# Substitutions in a nanobody against HPr

A methionine on a helix of HPr lay among four hydrophobic side chains of the starting nanobody. HPr, the target, is the phosphocarrier protein of bacterial sugar uptake. All structures and binding outcomes described here were computed, not measured.

Target sequence: MAERSVQIVNKHGLHARPAAEVVKAASRFKADITICRDDLEVNGKSIMGVMMLAAEFGATITLRATGPDADDALEALTTLVASRFGEA

Starting nanobody: ELQLVESGGGLVQAGGSLTVSCAASGRTFSIIVMGWSRQAPGKERELVAVIDDDGDTGYADTVKGRFTISRDNAKNTLYLQMNSLKPEDTAMYYCFAKLLGSRSRVYWGQGTQVTVSG

Co-folded model of the target and the binder:
Amino acid sequence: MAERSVQIVNKHGLHARPAAEVVKAASRFKADITICRDDLEVNGKSIMGVMMLAAEFGATITLRATGPDADDALEALTTLVASRFGEA
Amino acid sequence: ELQLVESGGGLVQAGGSLTVSCAASGRTFSIIVMGWSRQAPGKERELVAVIDDDGDTGYADTVKGRFTISRDNAKNTLYLQMNSLKPEDTAMYYCFAKLLGSRSRVYWGQGTQVTVSG
Repeated sequence: MAERSVQIVNKHGLHARPAAEVVKAASRFKADITICRDDLEVNGKSIMGVMMLAAEFGATITLRATGPDADDALEALTTLVASRFGEA
Repeated sequence: ELQLVESGGGLVQAGGSLTVSCAASGRTFSIIVMGWSRQAPGKERELVAVIDDDGDTGYADTVKGRFTISRDNAKNTLYLQMNSLKPEDTAMYYCFAKLLGSRSRVYWGQGTQVTVSG
């Protein structure tokens, strides 16, 4: 299991469009991916799960991956968050 | 605080339609996401549909094309239109909502039973 904490840096946070980008990126990997905020854990490959998390600008979330490509998955998702999901 | 009350459940024949509703009251101004989950007997609760404050939606593969989630912000009411119902859709349907700034807290209703026969 690998784990990385990241901060949401796009103004609108994890609404439907960034959630779709997260799911698309996560689904390219074999690893099980969980996204957490405190005690709320959601499946990173589930659009409904990621939308339910609804992390706002400035929120810290934890990316957790388990599987053969876990480190690659965390790197890809960290980069996606840092790029503001292609938003402002 | 936020209260969620579901209604509209009942018995319906396979192939039929039913709308369930969720009335939200209390601190409704800060709702940023709402949705529906369901729990069938002997099964774990599963997400069915989600809608955000921009009106964008997500659905479980098992209900895509058959169920439609919608929200009336003026009435603070969430709807789930369920068409082409199957016996497999039989479950207790729960409304949920999340407030801006609530971190991990999710508010749940008490549920409304939907039973599909035939």

Numbering runs sequentially along each chain and follows no antibody scheme. That methionine was HPr Met52, and its partners were the binder's Leu47 and Trp108 in the framework and Phe96 and Val106 in the CDR3 loop. The CDR2 loop faced HPr Ala16, Met48 and Met51, while CDR3 also reached the target's charged stretch of Arg37, Asp38 and Asp39. Each mutant carried one binder substitution in the template, meaning the best design up to that point, and was compared with it.

## D56G

Asp56 in the binder's CDR2 rested against HPr Ala16. Replacing it with glycine strengthened the modelled interaction, and this mutant became the template. Gly56 only grazed HPr Ala16 and Met51, so added contact was an unlikely cause. Glycine may have relieved crowding or allowed a backbone turn that other residues adopt poorly.

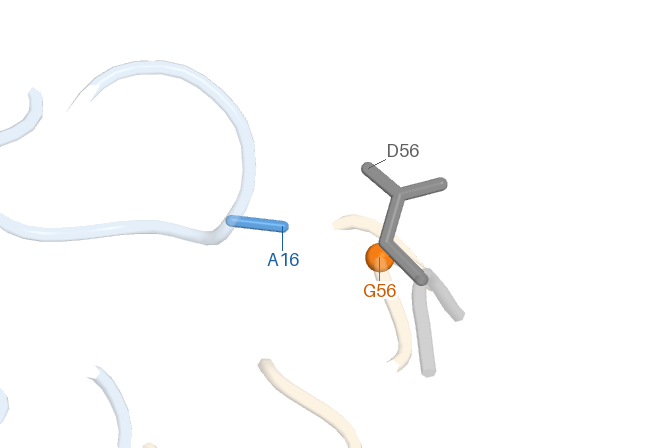
D56G beside HPr Ala16, with the old side chain in gray, the new residue in orange and the target in blue. Each close-up shows one of several predicted models, with close polar atoms joined by dashes; the discussion ignores those that don't recur across predictions.

## G58L

Leucine replaced CDR2 Gly58, which lay just within reach of HPr Ile47, Met48 and Met51. The modelled interaction became far weaker, and glycine stayed. The mutant could not be placed reliably on HPr. Although leucine suits such hydrophobic neighbours chemically, there was probably no room for it.

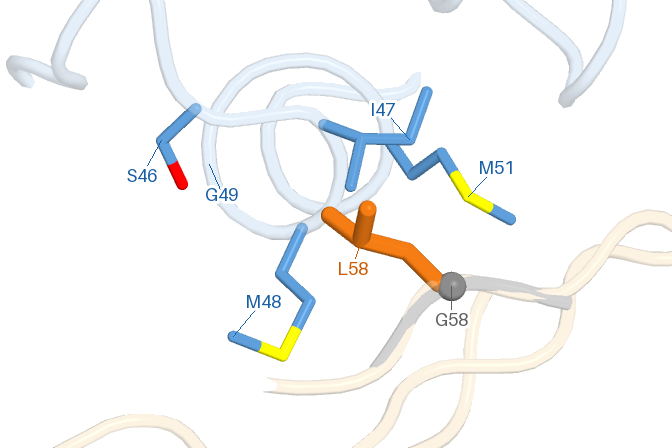
G58L laid onto the template's pose, near HPr Ile47, Met48 and Met51.

## S104T

In CDR3, Ser104 lay against HPr Asp38, Asp39 and Leu40. Threonine gave a weaker modelled interaction and was dropped. It touched HPr Arg37 and Asp38 instead, while binder Leu100 lost HPr Glu56. Both side chains carry a hydroxyl, so the extra methyl group may have nudged the loop out of position.

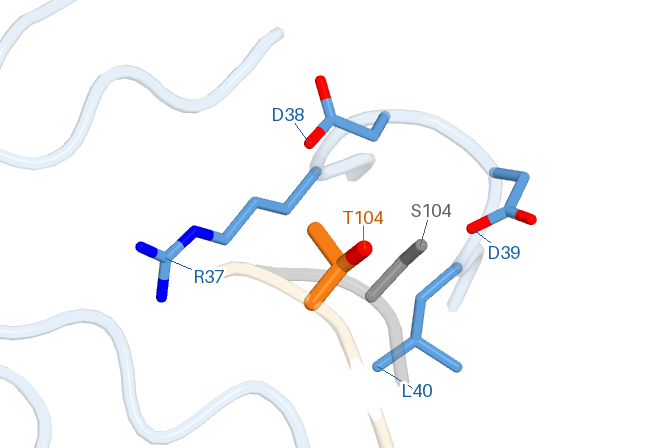
S104T with HPr Arg37, Asp38, Asp39 and Leu40.

## T57F

Thr57 in CDR2, which only brushed HPr Ala16 and Met51, became phenylalanine. The modelled interaction was essentially unchanged, and the template kept threonine. The ring made the same faint contacts, suggesting that this side chain pointed mostly away from the target.

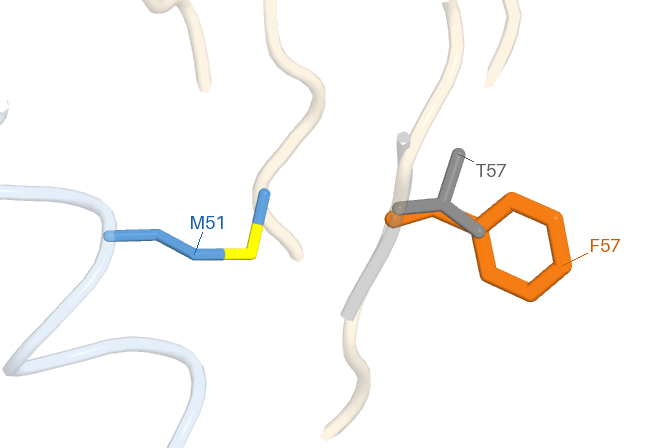
T57F near HPr Met51.

## V106M

Val106 in CDR3 bridged HPr Leu40 and Met52. With methionine there, the modelled interaction weakened, so valine remained. The new side chain kept HPr Met52 but lost Leu40. A compact, branched residue seemed to fit between the two better than a long, flexible one.

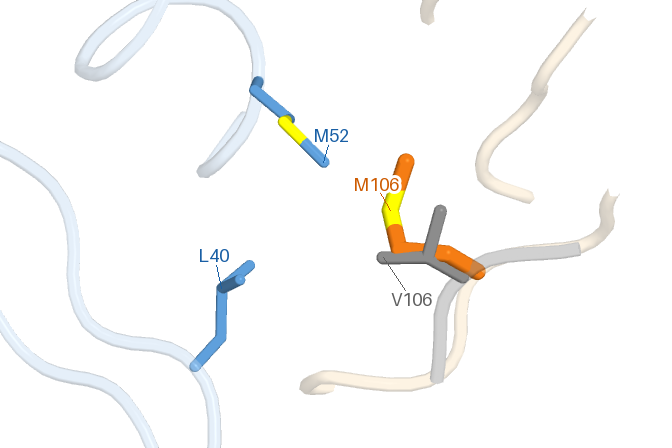
V106M with HPr Leu40 and Met52.

## D54F

Phenylalanine took the place of CDR2 Asp54, which scarcely reached HPr His15. The modelled interaction grew stronger, and the template became D54F/D56G. Phe54 lay against both His12 and His15 of the target. An aromatic ring offers histidines a broad, flat surface, which the short carboxylate side chain probably could not supply.

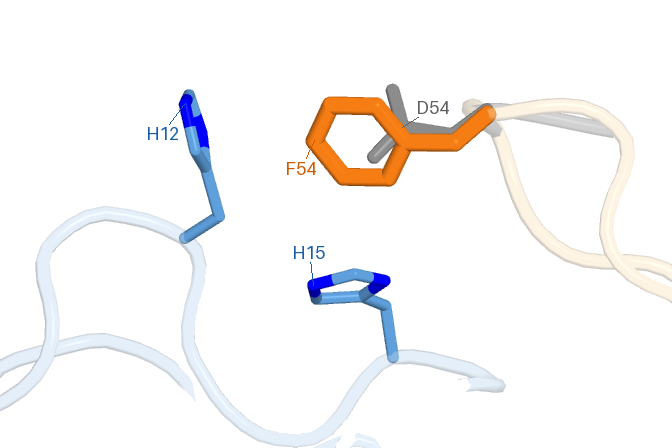
D54F with HPr His12 and His15.

## F54I

The binder's Phe54, touching those two histidines, was next exchanged for isoleucine. This weakened the modelled interaction, and phenylalanine was retained. Ile54 reached HPr His15 but not His12. Elsewhere, binder Asp52 gained HPr His15 and binder Val106 lost HPr Leu40. Hydrophobicity alone was apparently no substitute for the ring's reach and shape.

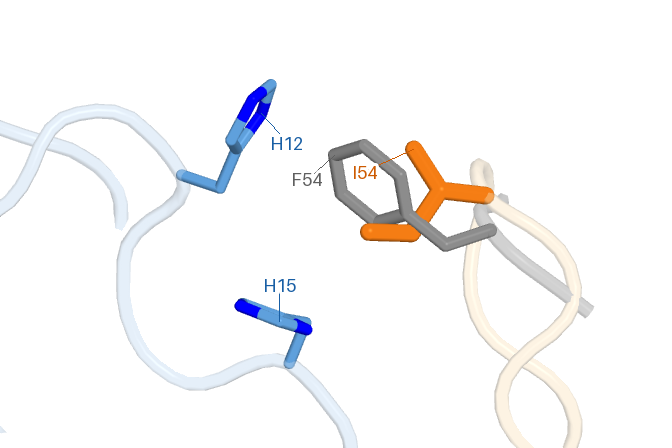
F54I with HPr His12 and His15.

## Y59H

Tyr59 in CDR2 made only glancing contact with HPr Met48. The histidine mutant had a weaker modelled interaction and was set aside. The local contact stayed faint and did not explain the result. Changes appeared in CDR3, however, where Lys98 shifted toward HPr Met52 and Ala54, Arg103 no longer leaned on HPr Arg37, and Val106 lost HPr Leu40.

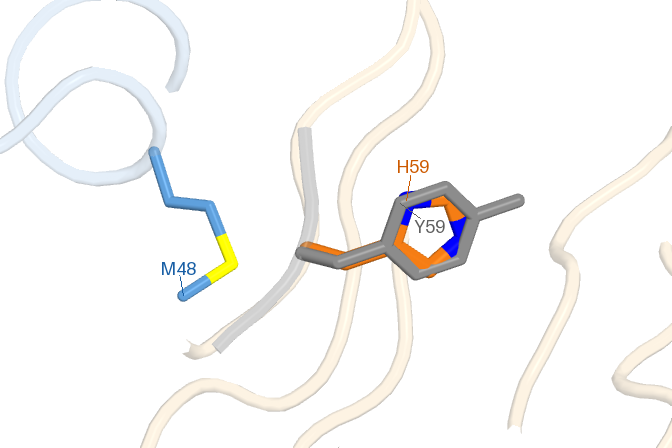
Y59H near HPr Met48.

## R103L

Arg103 in CDR3 formed a salt bridge with HPr Asp38 while lying against the like-charged HPr Arg37. Leucine made the modelled interaction weaker, so arginine stayed. Leu103 still touched Asp38 but could not pair with its charge. Binder Ser104 also lost its hydrogen bond to HPr Asp39, and binder Val106 lost HPr Leu40. The salt bridge was probably worth more than any relief from repulsion.

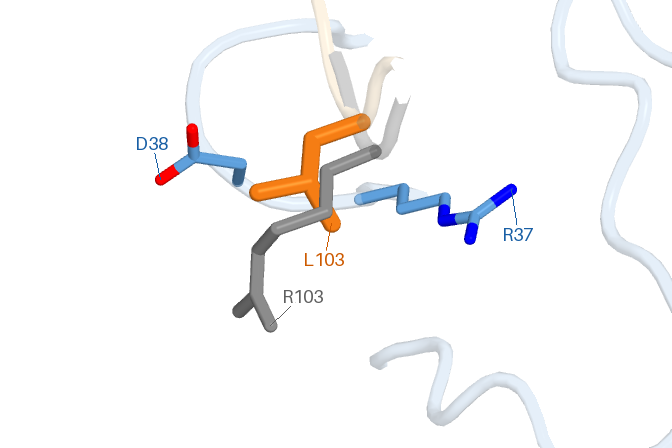
R103L with HPr Arg37 and Asp38.

## D52W

The binder's Asp52, in CDR2, hydrogen-bonded to the backbone of HPr Ala16 and touched HPr Met51. When it became tryptophan, the modelled interaction weakened sharply, and the template was kept. No dependable pose emerged, leaving the new contacts unknown. The bulky indole plausibly both removed the hydrogen bond and crowded the site.

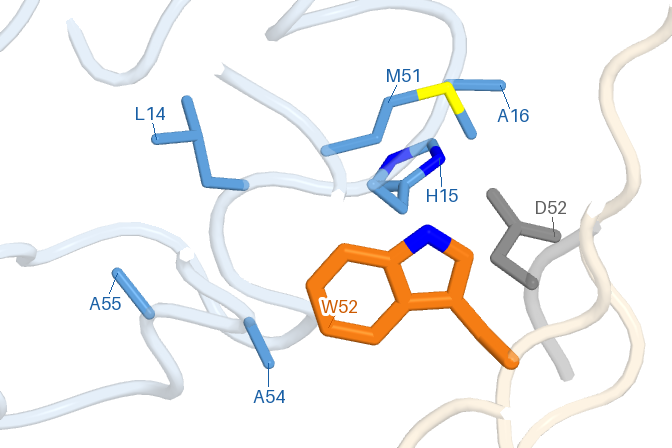
D52W among HPr residues including His15, Ala16 and Met51.

## K98R

Lys98 in CDR3 touched HPr Leu53, close to the positive charge of HPr Arg37. Arginine produced a stronger modelled interaction, making D54F/D56G/K98R the template. Arg98 hydrogen-bonded to the backbone of HPr Met52 and Leu53 and touched HPr Ala54. Binder Arg103 also traded its packing against Arg37 for a backbone hydrogen bond. Since the like charges remained close, the gain likely came from arginine's guanidinium group, which can donate to neighbouring carbonyls at once.

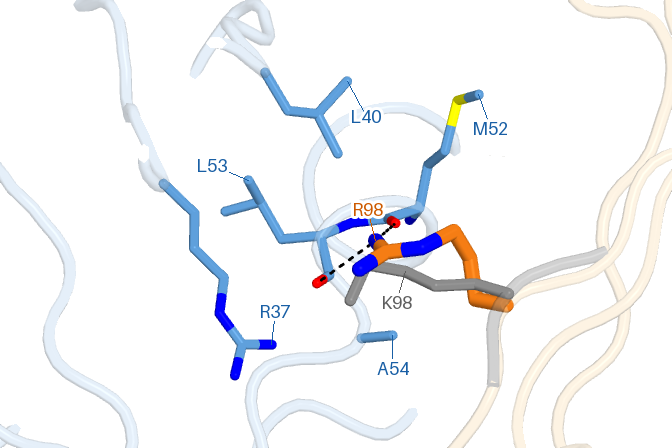
K98R with HPr Arg37, Met52, Leu53 and Ala54.

## Y59M

Methionine was substituted for CDR2 Tyr59, at the fringe of HPr Met48. The modelled interaction held about level, and tyrosine stayed. The contact remained marginal. Taken with Y59H, this suggested that the position tolerated a nonpolar chain better than a smaller polar ring.

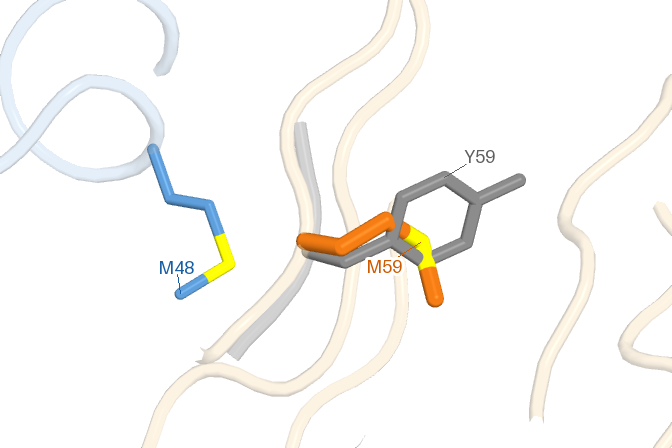
Y59M near HPr Met48.

## G56I

Gly56 in CDR2, skimming HPr Ala16 and Met51, was changed to isoleucine. A much weaker modelled interaction followed, and glycine was kept. Ile56 pressed against Ala16, as aspartate had. In CDR3, Arg98 lost HPr Ala54 and Ser104 gained HPr Asp38. Both a charged and a hydrophobic side chain had now trailed glycine, pointing to limited space or backbone geometry as the constraint.

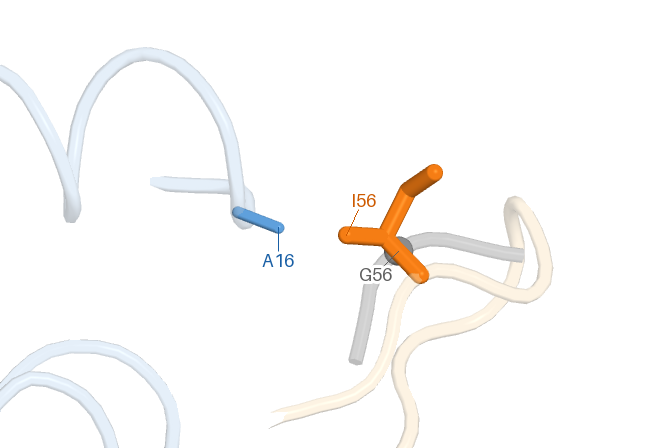
G56I beside HPr Ala16.

## F96A

Phe96 in CDR3 set its ring against HPr Met52. Trimming it to alanine weakened the modelled interaction, and the substitution was not kept. Ala96 hardly reached the methionine, and binder Val106 and Trp108 lost it too. Binder Val33, Val50 and Arg98 picked up contact with it, but apparently could not replace the enclosure built around the ring.

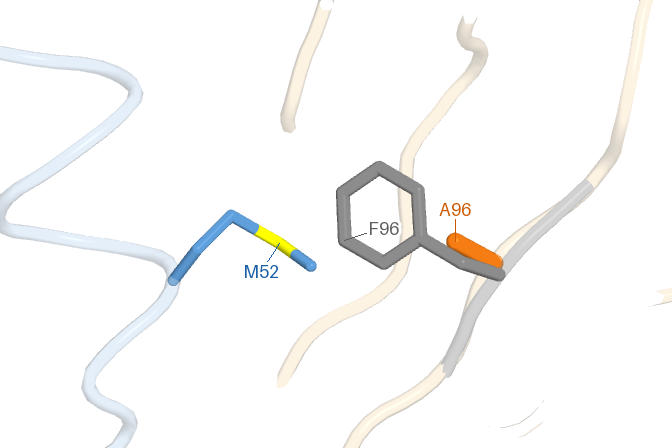
F96A with HPr Met52.

## V106T

Threonine, similar in shape to valine, replaced CDR3 Val106 between HPr Leu40 and Met52. The modelled interaction came out weaker, leaving valine in place. Thr106 lost Leu40 and only brushed Met52. Binder Arg98 moved against both, and binder Gly101 took over from Arg103 in bonding to HPr Arg37. A hydroxyl was probably a poor match for this greasy patch.

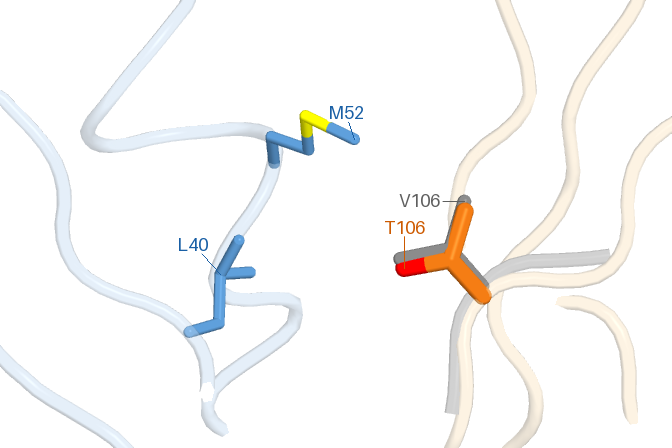
V106T with HPr Leu40 and Met52.

## V50M

Val50 in CDR2 contacted HPr Met48 and Met51. Methionine made little difference to the modelled interaction and was not carried forward. It additionally reached HPr Met52, but the binder's Val33, Leu47 and Asp52 lost HPr Ala54, Met52 and Met51, respectively. The gain and the losses may have cancelled.

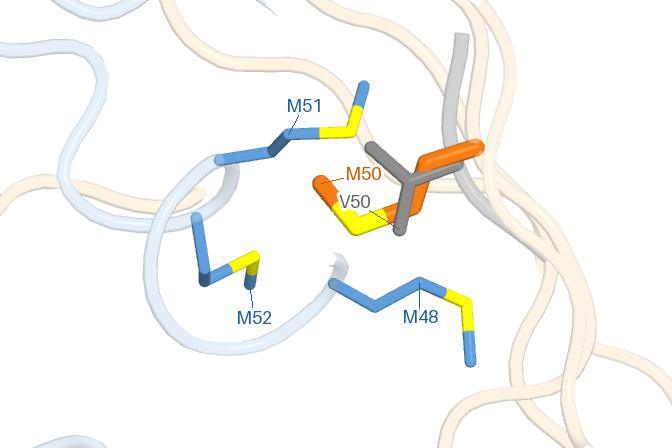
V50M with HPr Met48, Met51 and Met52.

## F96P

Phe96, the CDR3 ring against HPr Met52, became proline. The modelled interaction lost strength, so phenylalanine remained. Pro96 still touched the methionine, joined by binder Val33, Val50 and Arg98. However, binder Arg103 and Ser104 lost their hydrogen bonds to HPr Arg37 and Asp39, and Val33 lost HPr Ala54. Besides lacking the aromatic surface, proline may have distorted the base of the loop.

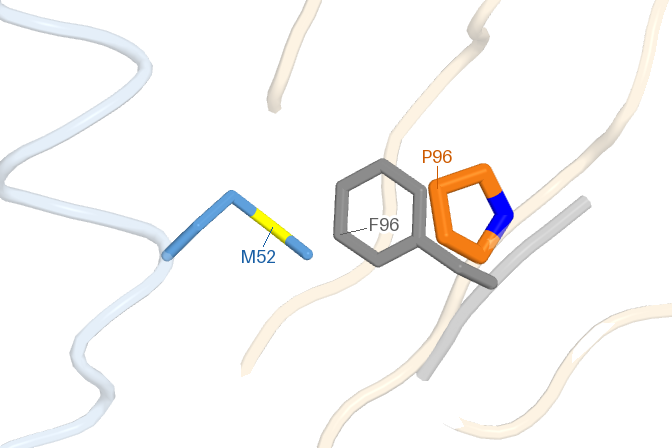
F96P with HPr Met52.

## D52G

Glycine replaced the binder's Asp52, which in this template touched HPr His15 and Met51 and bonded to the backbone of HPr Ala16. The modelled interaction was far weaker, and aspartate stayed. Gly52 kept only a trace of contact with Met51, and CDR3 lost hydrogen bonds to HPr Arg37 and Asp39. Together with D52W, this suggested that the site called for a small hydrogen-bond acceptor.

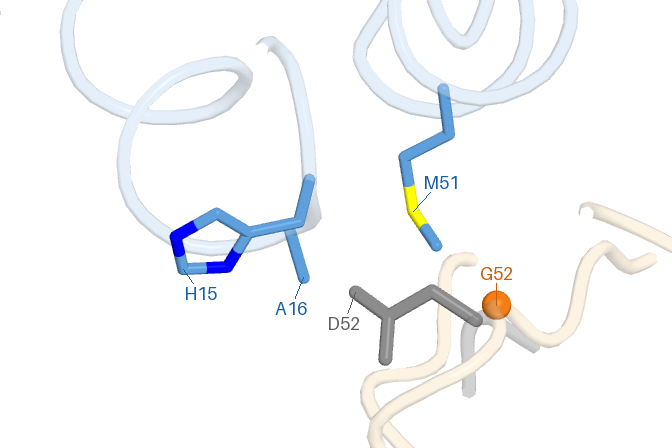
D52G with HPr His15, Ala16 and Met51.

## D54F/D56G/K98R

The best design of the series carried these three substitutions, and its modelled interaction was far stronger than that of the starting nanobody. Its interface was predicted with confidence.

Final sequence: ELQLVESGGGLVQAGGSLTVSCAASGRTFSIIVMGWSRQAPGKERELVAVIDDFGGTGYADTVKGRFTISRDNAKNTLYLQMNSLKPEDTAMYYCFARLLGSRSRVYWGQGTQVTVSG

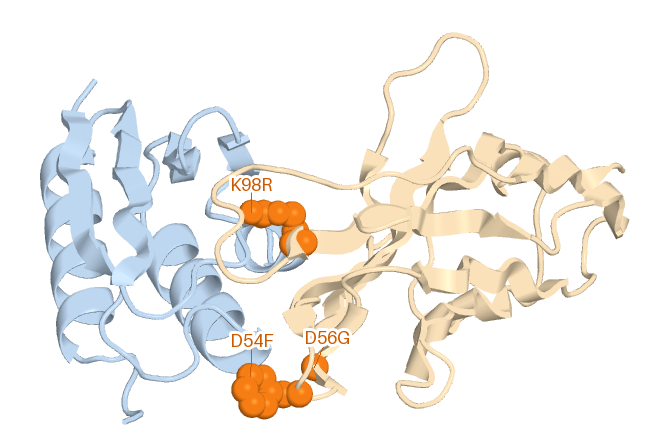
The whole complex, with HPr in pale blue, the nanobody in pale orange and D54F/D56G/K98R as orange spheres.

## What the predictions favored against HPr

At the centre, the predictions favored a fitted hydrophobic enclosure for HPr Met52, with an aromatic ring at binder position 96 and a compact, nonpolar valine at 106. Binder Leu47 and Trp108 completed it, although neither was varied. Around it they favored polar groups that met the target's backbone, supplied by binder Asp52 and Arg98. The target's histidines were best matched by a ring at binder position 54, and its acidic pair by binder Arg103 and the small Ser104.

The largest predicted penalties came from putting bulky side chains in place of binder Gly56 or Gly58 and from replacing Asp52. Histidine at 59 was also disfavored, whereas methionine at 50 or 59 and phenylalanine at 57 were tolerated without gain. Overall, the models favored a binder that covered the methionines, satisfied the nearby backbone groups and stayed small at positions 56 and 58.